# Editing a minibinder against a TetR family transcriptional regulator

An arginine on a helix of the target, a TetR family transcriptional regulator, stood out at this site: acidic and hydrophobic side chains of a 76-residue minibinder met around it. All structures and outcomes here came from computational prediction of the interface, and none was measured.

Target sequence: MSPRPMARPGGRSARVQEAVHTAVRELESEVGRDALTVPLIAARAGVTPSTIYRRWGDLREVLSDVAVERLRPEAPPADHGDLATDLTTWAEHFLDEMTSPPGRAYLRDALLGDPDGTNAGQCSAYAADQVDVILARATERGERAPDVETVIDHVVSPMMYRILFRPSPLDAAYAHRLVAGLLDVARPASPQVDGEEAGEGAAPRGAGRR

Starting binder: MSRRNERKVETVKDIIRELEAEVERADDGEKEELKRYVEEEIEEVELDLEDDDEEDREVDSAFKKYLNKVLERLNQ

Predicted starting complex, target first:
């Protein structure tokens, strides 16, 4: 009994998860990913192999859960007080992280062990939640902002396509172009103004095109 | 049952099939070792069941049920 805590709601399960995640990270650093096995992870974590199979299913699903936890954002997005700056900074950081050697490895692991798409959905939620914070701040400042799905479609999705399927290097300029393109499209057309303030009583307000 | 749980239950069944094959081949001393192993696995899964959520409970209940059947066979 001494190596195990008293059973409590969430206590044992959380402790097992932490032990297994720590074991995977340590062993990957020590012996490399290709040498990982469920028995090796179980021994390091102080659990039986059956505990891992019952909780995760197989090695790839364990690695997927570990990768998803490593991809969790550690902080809210930066706040510069300006939508364009904040979204551009976020997109640069996202691209940089996801194309780094650790980021590519975690993305691969997250997807390979995820036959149901649950962990892919969690990764998508991480991005959507970060973007939502940026957009909410902008709206509260009185800036006109796109909705979250528009940012996902115009910025995140093109980046993910290239990260996954196009081996060419990507740089910060690419992220900048995507954000600039999004904000230009979302901006309403300016009305035509031909001295409109003088004698406006007859001219319709919405003479500008959208 | 979710597809993720269905896969986990199939993995559990594979573990049980391997264990049943070991029981079939075992001499009397090996059967005593297998009995202790199965009893320890039942105790571990019972601890897990005390704090499982609904999805984990499905898999752990199935594993415990299969282990109990193996233990009954070992006690014959």
């Amino acid at each position: 009994m001494s190596p195990r805590p008293m059973a409590r709601p969430g206590g044992r399960s959380a402790r097992v998860q932490e032990a297994v995640h720590t074991a995977v990270r340590e062993l990957e650093s020590e012996v490399g990913r290709d040498a990982l096995t469920v028995p090796l992870i179980a021994a390091r974590a102080g659990v039986t192999p059956s505990t891992i199979y019952r909780r995760w299913g197989d090695l790839r699903e364990v690695l997927s859960d570990v990768a998803v936890e490593r991809l969790r954002p550690e902080a809210p997005p930066a706040d510069h007080g300006d939508l364009a700056t904040d979204l551009t900074t976020w997109a640069e950081h996202f691209l940089d992280e996801m194309t780094s050697p650790p980021g590519r490895a975690y993305l691969r692991d997250a997807l390979l062990g995820d036959p149901d798409g649950t962990n892919a959905g969690q990764c998508s939620a991480y991005a959507a939640d970060q973007v939502d914070v940026i957009l909410a701040r902008a709206t509260e400042r009185g800036e006109r902002a796109p909705d979250v799905e528009t940012v996902i479609d115009h910025v995140v999705s093109p980046m993910m396509y290239r990260i996954l399927f196009r081996p060419s290097p990507l740089d910060a300029a690419y992220a900048h172009r995507l954000v600039a393109g999004l904000l230009d499209v979302a901006r309403p057309a300016s009305p035509q103004v031909d001295g409109e303030e003088a004698g406006e009583g007859a001219a319709p307000r919405g003479a500008g095109r959208r | 049952m979710s597809r993720r749980n269905e896969r986990k239950v199939e993995t559990v069944k594979d573990i049980i099939r391997e264990l049943e094959a070991e029981v079939e081949r075992a001499d009397d001393g090996e059967k005593e070792e297998l009995k202790r192993y199965v009893e320890e696995e039942i105790e571990e899964v019972e601890l897990d069941l005390e704090d499982d959520d609904e999805e984990d409970r499905e898999v752990d209940s199935a594993f415990k049920k299969y282990l109990n059947k193996v233990l009954e066979r070992l006690n014959q």

That arginine was Arg54, in a helical stretch with Ser50, Tyr53, Arg55 and Trp56. The target's Arg12, Glu61 and loop residues Pro115 and Asp116 also faced the binder's three helices. Each mutant was compared with the parent sequence, the best design up to that point.

## E41T and E44R

E41T and E44R, when placed in the parent sequence, shifted predicted binding very unfavorably. On binder helix 2, Glu41 had hydrogen-bonded to the target's Ser50, and Glu44 had formed a salt bridge with its Arg12. The mutant could not be placed reliably. Threonine's shorter reach and repulsion between arginines were both plausible causes.

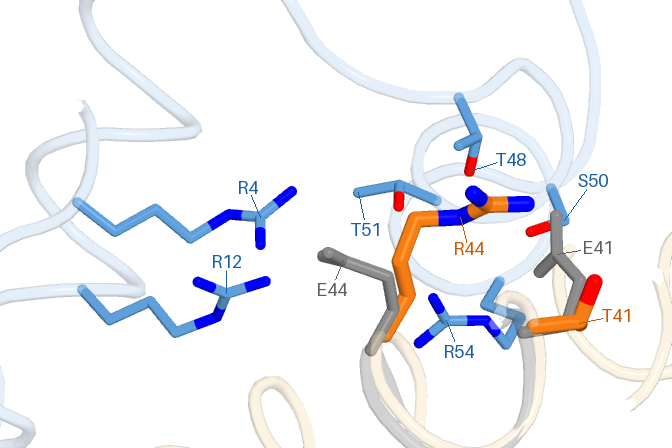
E41T and E44R laid onto the parent's pose near target Arg12, Ser50 and Arg54, with old side chains gray, new ones orange and target residues blue. Dashes in these pictures mark polar contacts in a single prediction; the discussion ignores those that don't recur across predictions.

## E44M and V59L

E44M with V59L likely disfavored complex formation to a large degree. Methionine had no charge to pair with target Arg12, while leucine added bulk on helix 3 where Val59 had rested against target Arg54. No dependable binding geometry emerged to show which mattered.

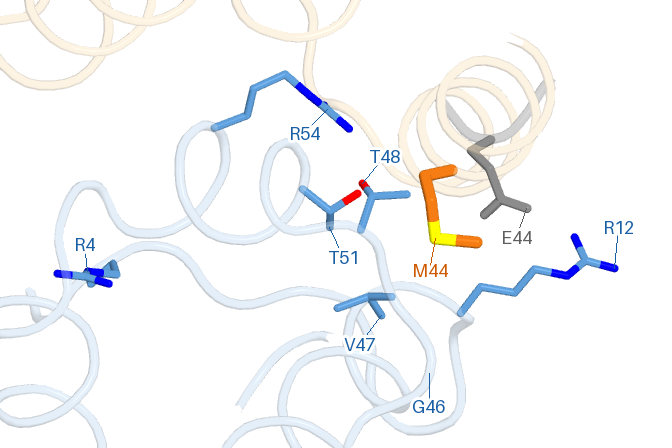
E44M with target Arg12, Thr51 and Arg54.

## R7K and E41D

Following R7K and E41D, predicted binding was reduced. On helix 1, Arg7 had bridged the target's Glu61 and Asp116 and lain against Pro115; lysine kept only Glu61. Asp41 retained the hydrogen bond to target Ser50 and added Thr48.

The binder also shifted, its Lys8 trading target Trp56 for Arg54, its Glu44 reaching Thr51 and its Ile15 leaving Tyr53. Arginine's broad guanidinium group may have spanned two acids better than lysine's amine could, though E41D may have contributed.

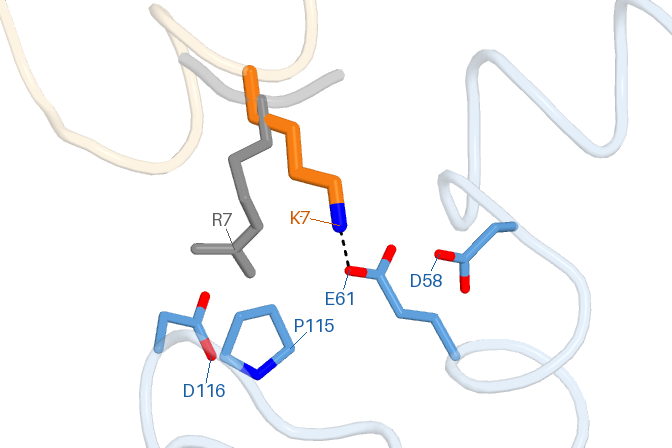
R7K with target Glu61, Pro115 and Asp116.

## D14H and L49D

The sequence containing D14H and L49D was predicted to bind far more loosely. Neither Asp14 on helix 1 nor Leu49 on helix 2 had touched the target consistently, so contacts did not explain the result, and the mutant's placement was uncertain. Replacing a leucine with a charged residue might have disturbed the binder's own fold.

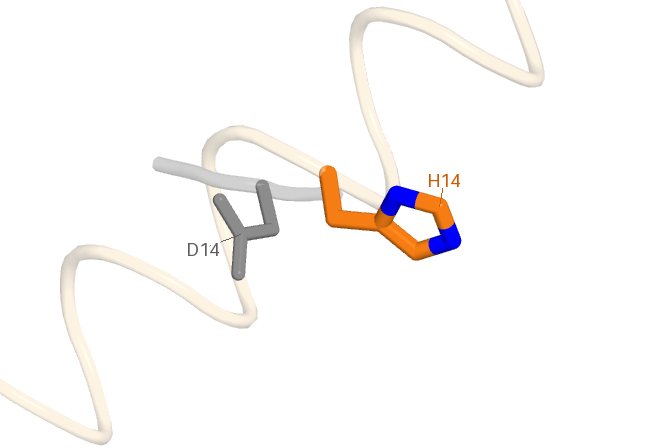
D14H, with no target residue close enough to draw.

## R7N and L47N

Relative to the parent sequence, R7N with L47N made the modelled interaction much weaker. Short, neutral asparagines replaced both the arginine that paired with target Glu61 and Asp116 and the helix 2 leucine that lay along target Arg12. No trustworthy complex was obtained, and either loss could have been responsible.

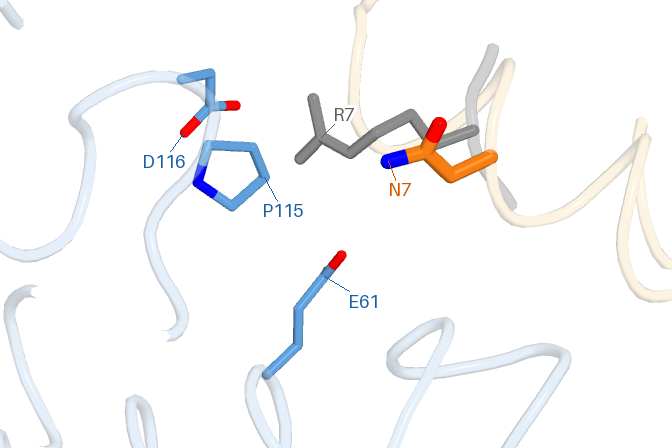
R7N with target Glu61, Pro115 and Asp116.

## I15V and D60E

When introduced into this binder, I15V and D60E severely impaired predicted binding, leaving its position unresolved. Ile15 had packed against target Tyr53, and Asp60 on helix 3 had paired with target Arg54. Valine removed a carbon and glutamate added one, suggesting that reach mattered at one or both positions even with the chemistry conserved.

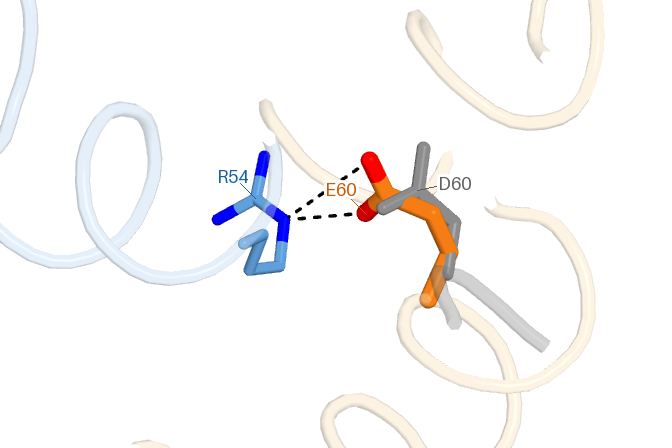
D60E beside target Arg54.

## D48E and E50R

Placing D48E and E50R in the parent sequence moved computed binding sharply for the worse. Asp48 on helix 2 had formed salt bridges with the target's Arg12, Arg54 and Arg55, whereas Glu50 had no regular partner. The mutant found no convincing arrangement. A longer acid may have fitted the arginine cluster poorly, or the new positive charge may have weakened attraction to it.

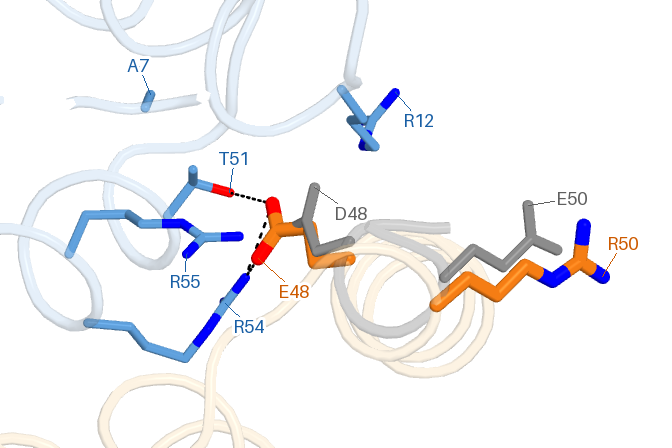
D48E and E50R with target Arg12, Arg54 and Arg55.

## E41I and F63L

E41I with F63L likely worked strongly against complex formation. Isoleucine could not make Glu41's hydrogen bond to target Ser50, and leucine lacked the flat ring that Phe63, on helix 3, had laid against target Ser50 and Arg54. With the complex poorly defined, the two effects could not be separated.

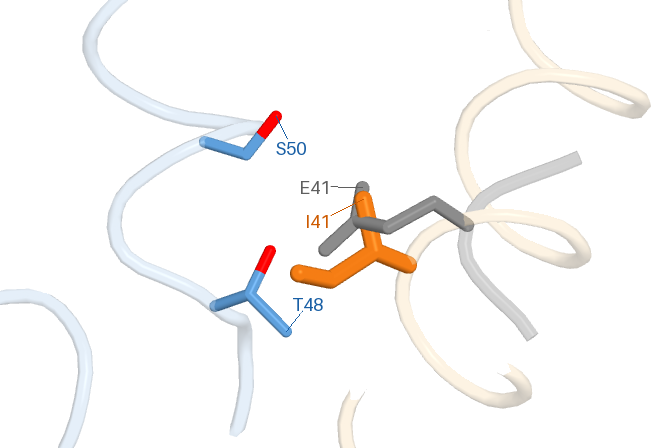
E41I near target Thr48 and Ser50.

## R4S and R7N

After R4S and R7N, modelled binding was reduced. Both helix 1 arginines had formed salt bridges with target Glu61. Ser4 and Asn7 hydrogen-bonded to it instead, and Asn7 reached target Asp58 but lost Pro115 and Asp116. Neutral hydrogen bonds apparently did not make up for removing both charges from this acidic patch.

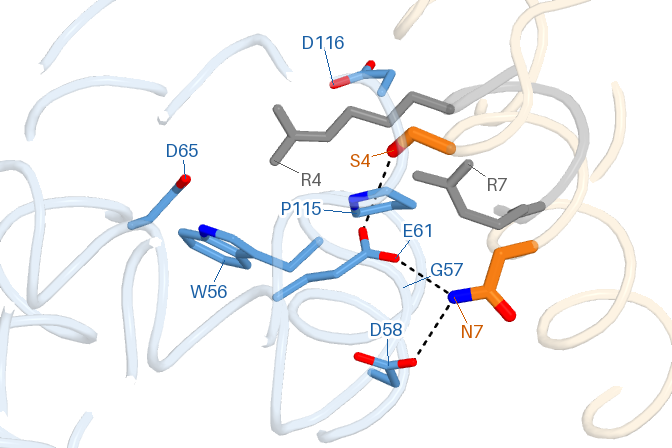
R4S and R7N with target Asp58, Glu61, Pro115 and Asp116.

## R3Q and D60N

The mutant carrying R3Q and D60N bound much more loosely in the prediction. Position 3 only grazed the target, at Asp116 before and Pro115 after. Asn60 still packed against target Arg54, but a hydrogen bond replaced the salt bridge. The binder's Val12 and Glu44 gained contacts with target Arg54 and Thr51, respectively. The lost charge pair seemed the likelier cause, although it was not isolated.

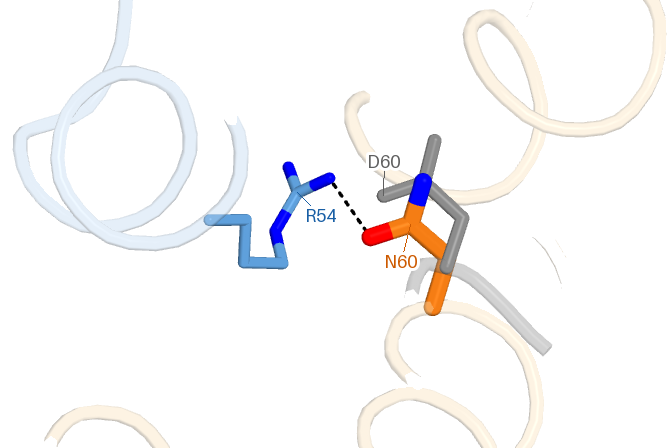
D60N beside target Arg54.

## L47D and F63A

Compared with the parent sequence, L47D and F63A made the predicted interaction far weaker. Asp47 still lay against target Arg12 but formed no salt bridge. Ala63 kept touching target Arg54 and lost Ser50. Both edits removed hydrophobic surface, which may have mattered because arginine offers an aliphatic stem and a flat face for packing as well as a charge.

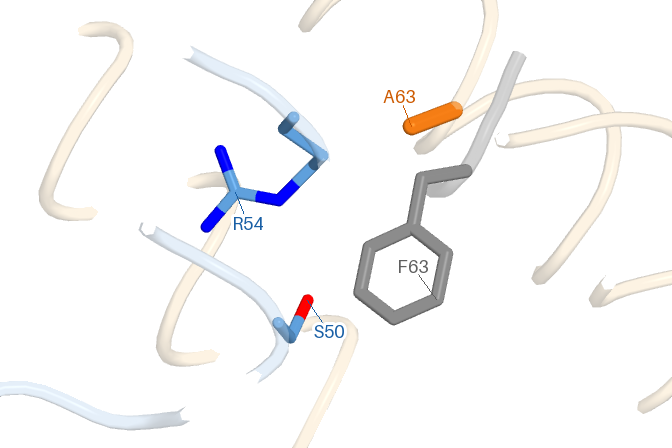
F63A with target Ser50 and Arg54.

## R4S and T11A

Introduced together, R4S and T11A improved predicted binding. Ser4 gave up the salt bridge with target Glu61 and only brushed Asp116. On the same helix, Ala11 packed against target Tyr53 as threonine had, while the binder's Val12 and Asp60 gained packing against target Arg54.

Small, helix-favoring alanine may have let helix 1 settle closer, though neither edit was tested alone. R4S had fared worse alongside R7N, suggesting that Arg4 was dispensable while Arg7 remained. Both edits were carried into the new parent sequence.

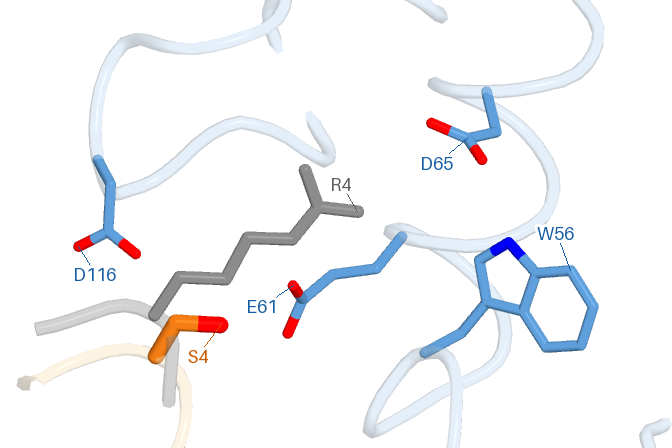
R4S with target Trp56, Glu61 and Asp116.

## I15Y and Y37S

I15Y and Y37S, when placed in the new parent sequence, shifted predicted binding favorably. Tyr15 packed against target Ser50 and Tyr53, as Ile15 by then did, and the binder's Val12 gained contact with Tyr53. Position 37, on helix 2, made no lasting target contact with either side chain.

A broader ring may have covered this surface better, consistent with the poor result of the mutant carrying the smaller Val15, but an indirect effect of Y37S remained possible. Both edits joined the parent sequence.

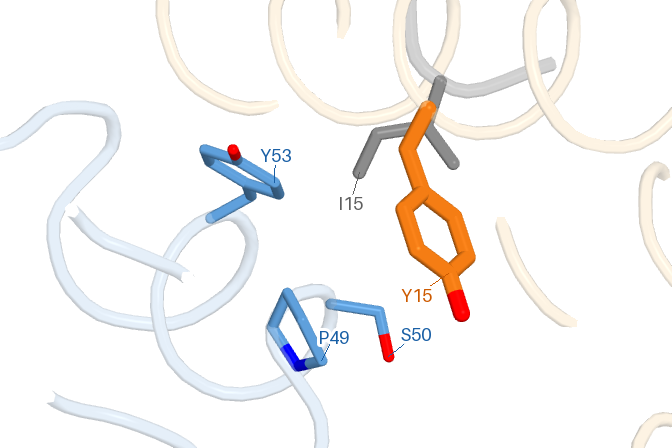
I15Y with target Pro49, Ser50 and Tyr53.

## R3Q and K8R

R3Q with K8R likely left complex formation essentially unaffected. Gln3 skimmed target Asp116 as Arg3 had. Lys8 had packed along target Arg54, Arg55 and Trp56 and hydrogen-bonded to the Arg55 backbone; Arg8 bonded to the Arg54 backbone and packed only on Arg55. The binder's Asp60 also lost a salt bridge with Arg55.

Either long, basic side chain seemed able to reach the target's backbone. The tolerance of R3Q here also pointed to D60N as the cause of that earlier loss. The parent sequence was retained.

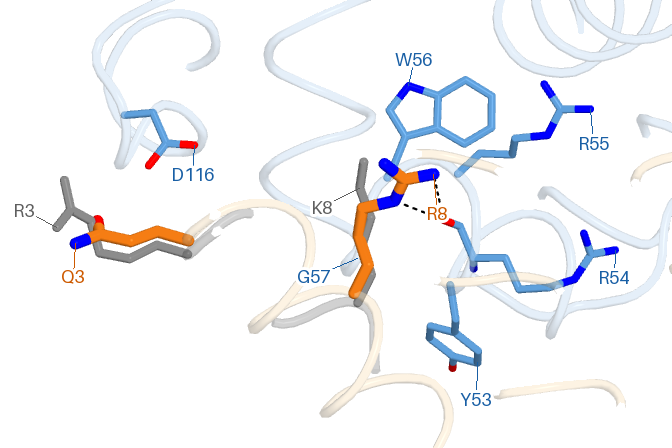
K8R and R3Q with target Arg54, Arg55, Trp56 and Asp116.

## R25A and S37H

Following R25A and S37H, predicted binding was about unaltered. Position 25, on helix 1, had no persistent target contact before or after, and His37 just reached target Thr48, where serine had made none. The binder's Asp56 lost a salt bridge with target Arg55 at no evident net cost. Both edited positions appeared peripheral, and the parent sequence stayed.

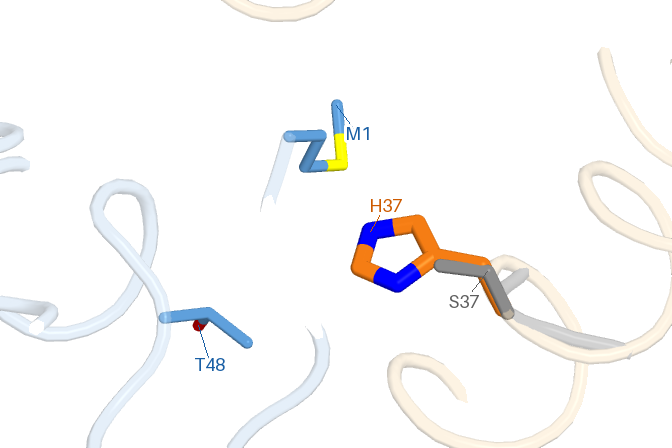
S37H near target Met1 and Thr48, with the parent laid onto the mutant's pose.

## The best design and what the target favored

The best design carried R4S, T11A, I15Y and Y37S. Its interface was modelled with confidence, and its predicted binding was far better than the starting binder's.

Final binder: MSRSNERKVEAVKDYIRELEAEVERADDGEKEELKRSVEEEIEEVELDLEDDDEEDREVDSAFKKYLNKVLERLNQ

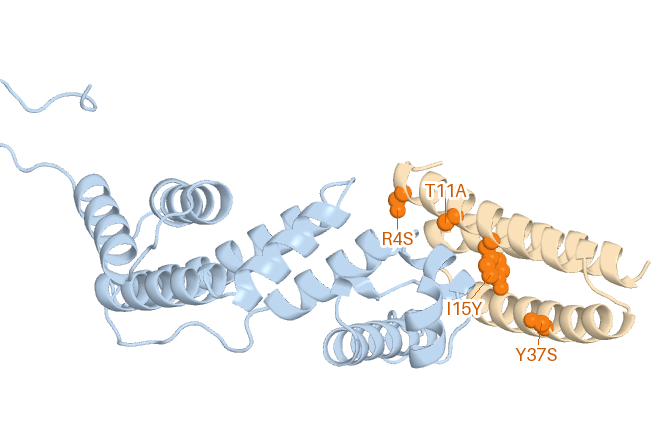
The final complex, with the target pale blue, the binder pale orange and side chains that differ from the start as orange spheres.

Because edits came in pairs, preferences at single positions remained inferences. The predictions favored short acids at binder positions 48 and 60, facing the target's Arg54 and Arg55, with Asp48 also reaching Arg12 and Asp52 and Asp56 supporting the Arg55 contact. They favored hydrophobic packing around those charges: the binder's Val12, Val45, Val59 and Phe63 against Arg54, and its Leu47 against Arg12.

On helix 1, they favored Arg7 spanning target Glu61 and Asp116, a long basic residue at position 8, and small Ala11 with aromatic Tyr15 against target Tyr53. On helix 2, Glu41 supplied hydrogen bonds to target Thr48 and Ser50.

The changes to avoid, by these predictions, were lengthening Asp48 or Asp60, neutralizing Asp60, replacing Arg7, Glu41 or Glu44, shrinking the side chains at 15 or 63, and making Leu47 polar. Leu49 also merited caution despite its lack of steady target contact.